The starting design is a nanobody that sits against its target, a DUF167 family protein from Rheinheimera, mainly through its CDR3 loop.

Target (possibly one domain of the protein): MLKPLPGGGFELRLYIQPGASRDQLVGLHDGAIKIAIKAPPVDGKANAYLQQLLADWFGVRKNQLQLVRGELNRQKTWHVAPPCQVPPEFSPYLEAL

Starting nanobody: QVQLVETGGGLVQAGGSLRLSCVASGGTVSTLRMGWFRQAPGKERDFVAGIFGSDGSTYYQDSVKGRFTISRDNAKNTVYLQMNSLKPEDTAVYYCKAIKVTSGVHPIFDKVWGRGTLVTVSS

The two are predicted to dock like this:
């Protein structure tokens, strides 16, 4: 799910499928947004790739993306610092305040 | 497939102005997330300005705020970068970037770069 944070920005709960042929939003997996990514299933490479992918997708700088949970897990929690907006493709997953 | 062509680069004296254009084909600028990047000699490609979504929100690198303006013209399928008060430090190849996300149940994320246009600011 995608959750607004009190100070601005968003929390992203993601489930990551590495080694895919495309970067693709796939739906939900146990309340996390499932994203397939092209990066190989090597933790360091997947996290770095995902940071850049999320920065591009949200239209923000890479340093506005912080991995806060799940460094070694497929289920990951990221924070997106303001200024930022929700991409239209993520709107269905936005939690109401 | 989305293709981007930048124009409007050239030689200008410091304090001058230029307007860059990025014409998109194979996509609609009102639905693409569009931005300008620049690469100075020996440097990495760096963000300059972006215009996002249907609401047209804009974002700028701090060093260009107040001098550069990004805009779009949906009728011409074009994104612009108006560059005022140019400095020699603004000398770079300027690239247009587009983010395309497919519609449907499982959106696919793609990004596309233009070929670039050279801007030279002389002192």
């Amino acid at each position: 799910m995608l959750k607004p944070l009190p100070g601005g920005g968003f929390e992203l709960r993601l489930y990551i499928q590495p080694g895919a042929s495309r970067d693709q939003l796939v739906g939900l997996h146990d309340g996390a947004i499932k994203i397939a990514i092209k990066a190989p299933p090597v933790d360091g490479k997947a996290n770095a790739y995902l940071q850049q992918l999320l920065a591009d997708w949200f239209g923000v700088r890479k340093n506005q993306l912080q991995l806060v949970r799940g460094e070694l897990n497929r289920q990951k929690t990221w924070h997106v610092a303001p200024p930022c907006q929700v991409p239209p493709e993520f709107s269905p997953y936005l939690e109401a305040l | 497939q989305v293709q981007l062509v930048e124009t409007g680069g050239g030689l200008v004296q410091a304090g001058g102005s230029l307007r860059l254009s990025c014409v998109a084909s194979g996509g609609t600028v009102s639905t693409l997330r569009m931005g300008w990047f620049r690469q100075a000699p020996g440097k990495e490609r760096d963000f300059v300005a972006g215009i996002f979504g249907s609401d047209g929100s804009t974002y700028y690198q701090d060093s260009v705020k107040g001098r550069f303006t990004i805009s779009r013209d949906n009728a011409k399928n074009t994104v612009y970068l108006q560059m005022n008060s140019l400095k020699p430090e603004d000398t770079a190849v300027y690239y247009c970037k587009a983010i395309k996300v497919t519609s449907g149940v499982h959106p696919i994320f793609d990004k596309v770069w233009g070929r670039g246009t050279l801007v030279t600011v002389s002192s």

Binder residues 106 to 109 run along target residues 22 to 26, forming backbone hydrogen bonds at the edge of a strand. CDR3 also covers the target helix carrying Leu53, Asp56 and Trp57, while CDR1 and CDR2 reach the helix's end and nearby loops. Numbering is sequential along each chain, not by an antibody scheme.

All structures and binding verdicts here come from predicting and scoring interfaces, not from measurement. Each design is compared with the reference, the best one so far.

## Design 1: T28S

Binder Thr28, in CDR1, has no steady target contact. What does T28S do?

Result: The score is about level, and the reference stays. Serine makes no steady contact either, so the missing methyl probably matters little.

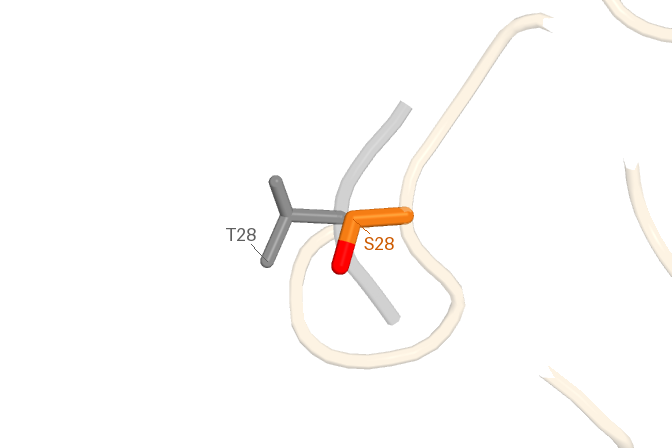
T28S, with no target residue near enough to draw; close-ups show old side chains gray, new ones orange and target residues blue. Dashes in these pictures mark polar contacts in a single prediction; some don't hold up in repeat predictions, and the text doesn't count them.

## Design 2: V101F

In CDR3, Val101 rests against the target's Trp57 and Glu89. How does V101F fare?

Result: It is inferior by the score and is dropped. No reliable pose emerges; the ring may be too bulky for this spot.

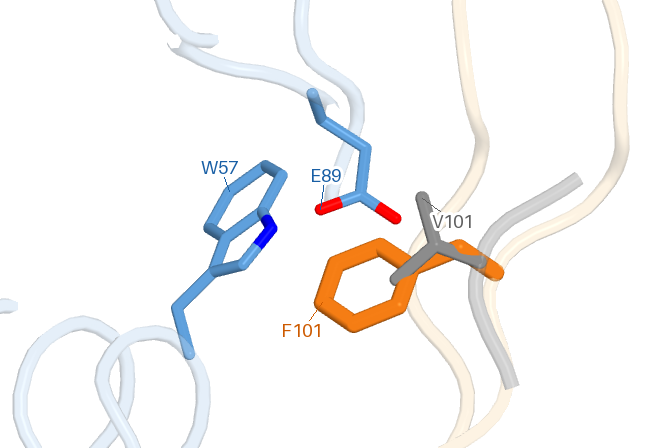
V101F beside target Trp57 and Glu89.

## Design 3: P107M

CDR3's Pro107 pairs its backbone with target Leu25 and lies against Leu25 and Glu89. What follows from P107M?

Result: By the model, this design is far less likely to bind, and it is discarded. Its placement is uncertain. Proline restricts the backbone and plausibly holds the loop in shape for strand pairing, which flexible methionine would not.

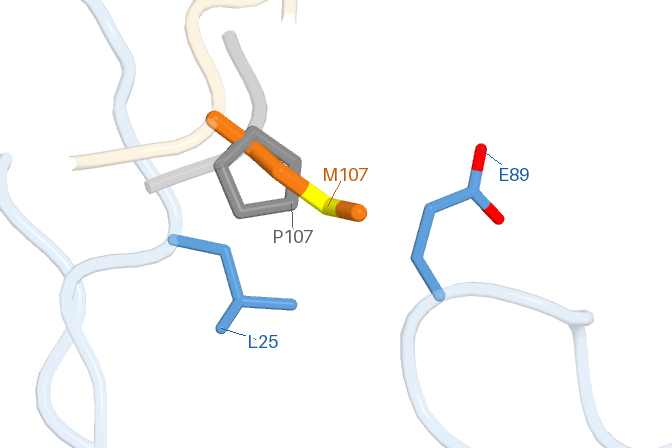
P107M with target Leu25 and Glu89.

## Design 4: R33I

Arg33 in CDR1 hydrogen-bonds to the backbone of target Trp57. What happens with R33I?

Result: The edit is predicted to destabilize the complex greatly and is not kept. The model settles on no pose. Isoleucine's side chain cannot donate a hydrogen bond, so an anchor at the helix's end is probably lost.

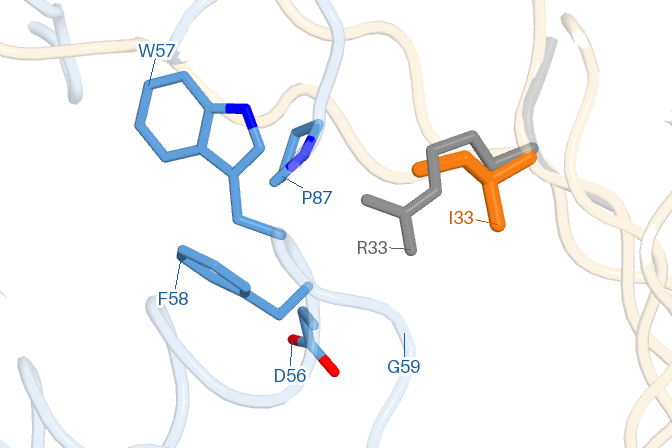
R33I laid onto the earlier design's pose, near target Asp56, Trp57, Phe58 and Gly59.

## Design 5: F109L

CDR3's Phe109 bonds backbone to backbone with target Asp23 and covers Leu53, Asp56 and Trp57. How does F109L compare?

Result: It is superior by the score and becomes the reference. Leucine keeps the same contacts, so they don't explain the gain. A smaller hydrophobic side chain may sit more comfortably against the helix.

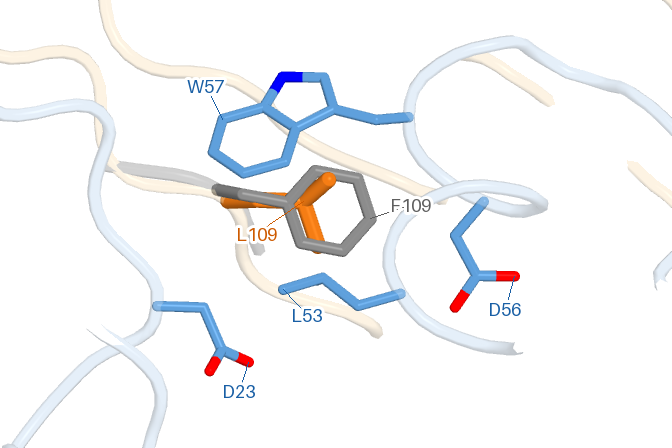
F109L among target Asp23, Leu53, Asp56 and Trp57.

## Design 6: Y59E

The binder's Tyr59, in CDR2, leans on target Pro83. What does Y59E bring?

Result: Predicted stability hardly changes, and the reference stands. Glutamate lies against target Arg61 instead, perhaps trading one modest contact for another.

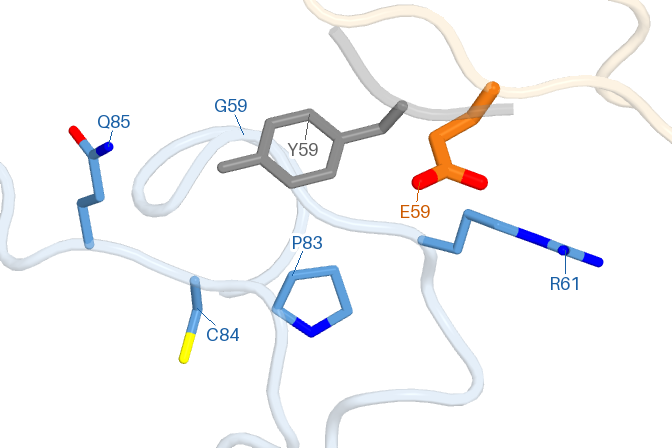
Y59E near target Gly59, Arg61, Pro83 and Gln85.

## Design 7: I108L

Ile108 in CDR3 touches the target's Arg22 and Gln24. Where does I108L land?

Result: The model rates it less likely to bind, so isoleucine stays. Leucine touches the same residues, but binder Asp55 loses a hydrogen bond to target Gln85. Isoleucine, branched next to the backbone, may better support the strand-like shape.

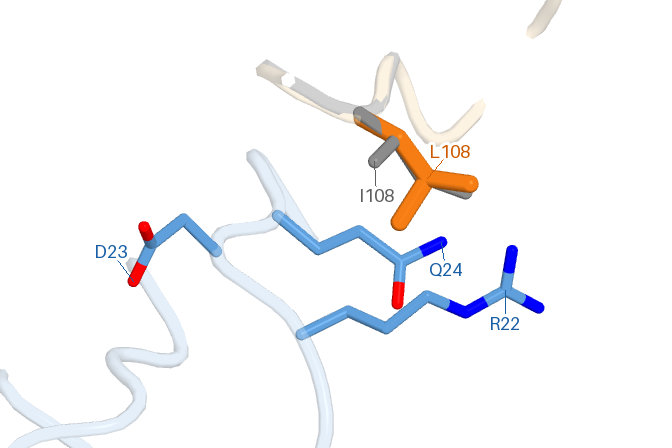
I108L alongside target Arg22, Asp23 and Gln24.

## Design 8: K111R

CDR3's Lys111 forms a salt bridge with target Asp56. What is the effect of K111R?

Result: Predicted to stabilize the complex, this edit joins F109L in the reference. Arginine bridges to both Asp23 and Asp56, probably because its broad charged tip can serve two carboxylates at once.

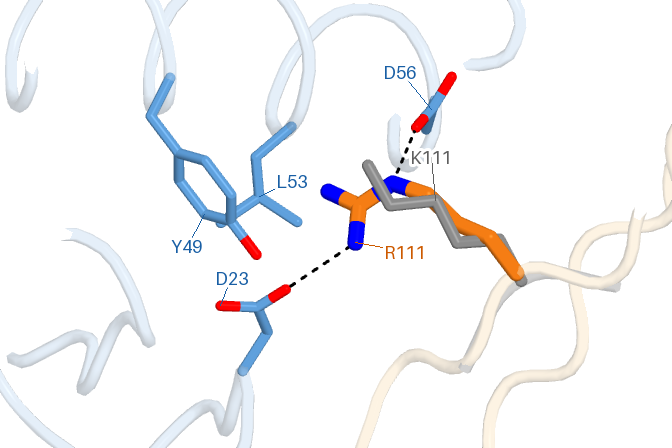
K111R with target Asp23, Tyr49, Leu53 and Asp56.

## Design 9: L32Y

Leu32, in CDR1, has no consistent partner on the target. What comes of L32Y?

Result: The design roughly ties with the reference and is set aside. The larger tyrosine finds no partner either.

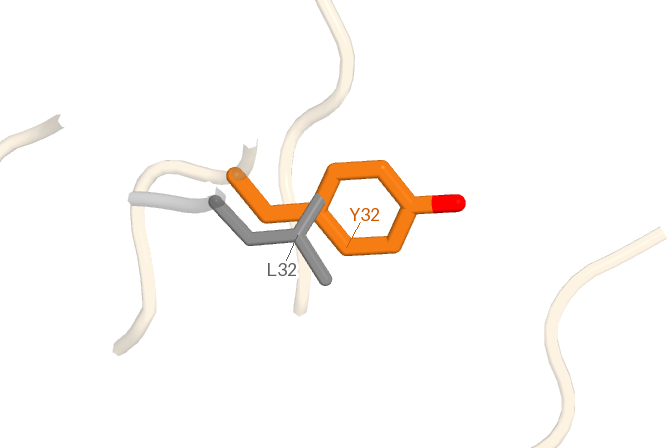
L32Y, with no target residue close enough to show.

## Design 10: V105T

CDR3's Val105 only grazes target Leu25. How does V105T do?

Result: It is about as likely to bind, by the model, and valine stays. Threonine grazes Leu25 too; such a marginal contact seems indifferent to the added hydroxyl.

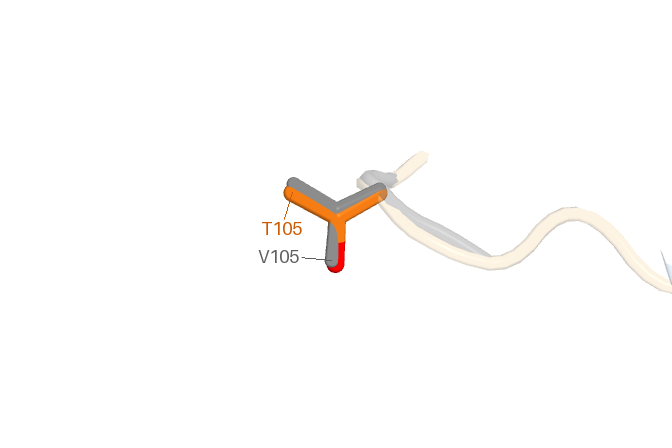
V105T, with no target residue within drawing range.

## Design 11: V29F

Val29 in CDR1 makes no lasting contact with the target. What about V29F?

Result: The score barely moves, nor does the reference change. Phenylalanine also stays clear of the interface.

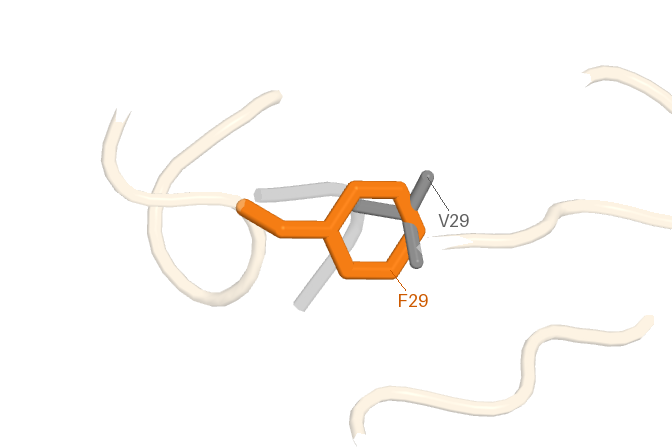
V29F, with no target residue near enough to appear.

## Design 12: F52N

CDR2's Phe52 sits against target Gly59, in the loop after the helix. What does F52N change?

Result: The design is more likely to bind, by the model, and takes over as the reference. Asparagine keeps the contact and adds a hydrogen bond to Gly59's backbone. Binder Tyr59 now lies along target Gly59, Val60 and Arg61, while binder Phe47 loses touch with Arg61. Glycine leaves its backbone accessible, which probably suits a small polar partner.

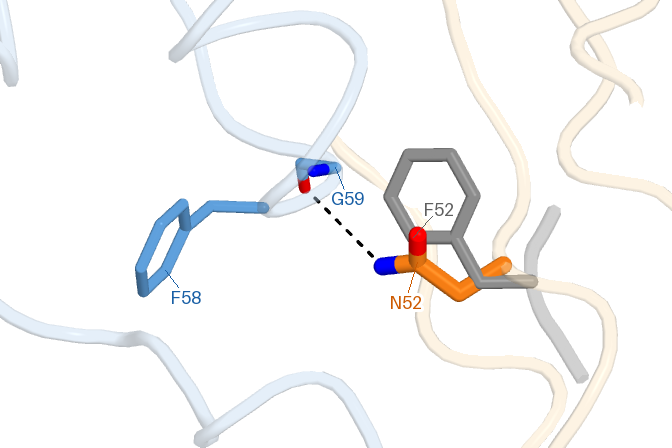
F52N next to target Phe58 and Gly59.

## Design 13: Y59W

With binder Tyr59 covering target Gly59, Val60 and Arg61, how does Y59W perform?

Result: It is predicted to destabilize the complex and is left behind. Tryptophan covers the same residues, but two hydrogen bonds disappear: binder Asn52 to target Gly59, and binder Arg111 to target Tyr49. The larger ring may nudge the nanobody out of position.

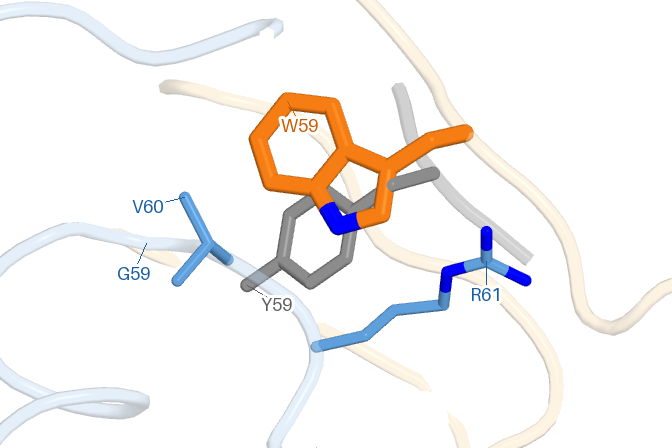
Y59W against target Gly59, Val60 and Arg61.

## Design 14: V101K

In the current reference, binder Val101 touches only target Glu89. What does V101K do there?

Result: The design is inferior by the score, so valine remains. Lysine reaches Trp57 and forms a salt bridge with Glu89. However, binder Arg33 loses its own bridge to Glu89, shifting toward target Asp56 and Gly59, and Asn52 loses its bond to Gly59. The long, charged newcomer seems to compete with Arg33.

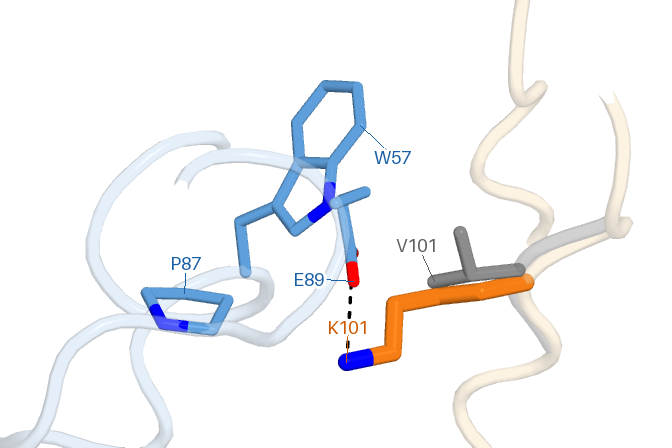
V101K near target Trp57, Pro87 and Glu89.

## Design 15: Y59F

Binder Tyr59 still spans target Gly59, Val60 and Arg61. What happens with Y59F?

Result: Predicted stability is essentially unchanged, and tyrosine is retained. Phenylalanine makes the same contacts, suggesting the hydroxyl contributes little.

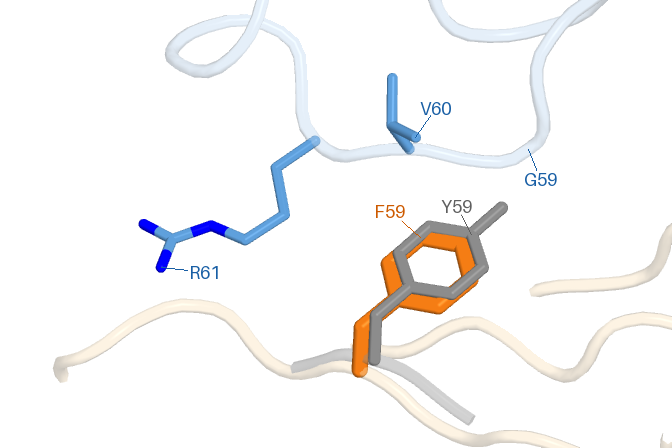
Y59F beside target Gly59, Val60 and Arg61.

## Design 16: T31N, D55E and V101I

Binder Thr31 in CDR1 has no steady contact, Asp55 in CDR2 hydrogen-bonds to target Gln85, and Val101 touches Glu89. How do T31N, D55E and V101I fare together?

Result: The combination is superior by the score, and all three are kept. Asn31 stays out of contact, Glu55 just brushes Gln85, and Ile101 touches both Trp57 and Glu89. Binder Arg33 gains contact with Gly59 and gives up its Glu89 salt bridge. Isoleucine may fill the space better without phenylalanine's bulk or lysine's charge, but no edit can be credited alone.

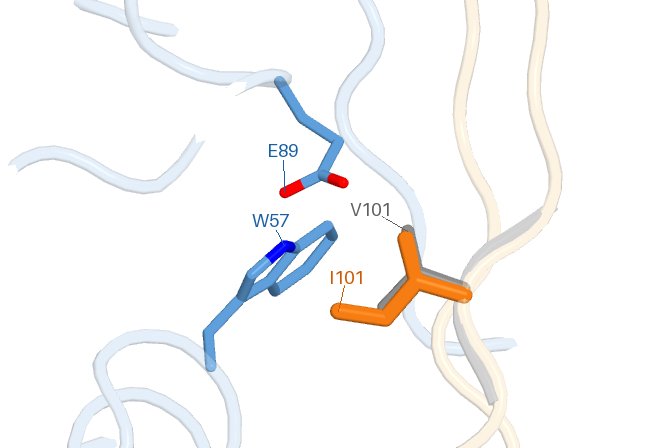
V101I with target Trp57 and Glu89.

## What this target wants

Design 16 is the best overall, carrying T31N, F52N, D55E, V101I, F109L and K111R. It is far superior to the start by the score, with a confidently predicted interface.

Final nanobody: QVQLVETGGGLVQAGGSLRLSCVASGGTVSNLRMGWFRQAPGKERDFVAGINGSEGSTYYQDSVKGRFTISRDNAKNTVYLQMNSLKPEDTAVYYCKAIKITSGVHPILDRVWGRGTLVTVSS

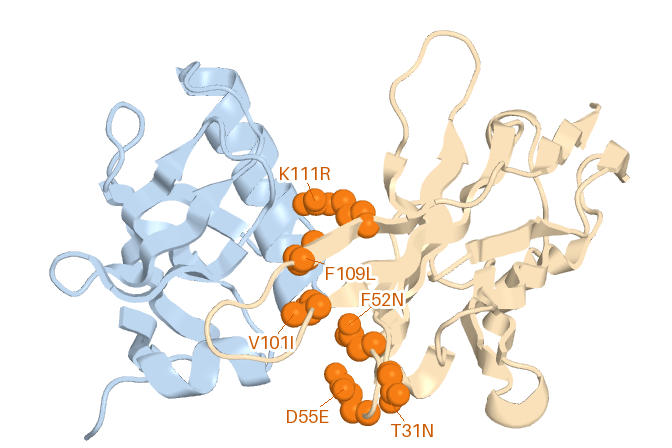
The final complex, target pale blue and binder pale orange, with side chains that differ from the start as orange spheres.

The predictions favor a CDR3 whose residues 106 to 109 follow the target's strand edge, with proline at 107 and isoleucine at 108. Against the helix, they prefer leucine to phenylalanine at 109 and a compact, branched hydrophobe at 101. Positive charge suits the target's aspartates: binder Arg111 engages Asp23 and Asp56, while Lys97, never varied, also pairs with Asp56.

At the helix's end, the model favors hydrogen-bond donors for the target backbone, namely binder Arg33 and Asn52. Binder position 59 tolerates tyrosine, phenylalanine and, in the earlier setting, glutamate. Nearby, framework residues Phe47, Tyr60 and Asp62 meet target Arg61.

The predictions argue against phenylalanine or lysine at 101, tryptophan at 59, methionine at 107, leucine at 108 and isoleucine at 33. They offer little reward for editing positions 28, 29, 32 or 105, which have little or no contact with the target.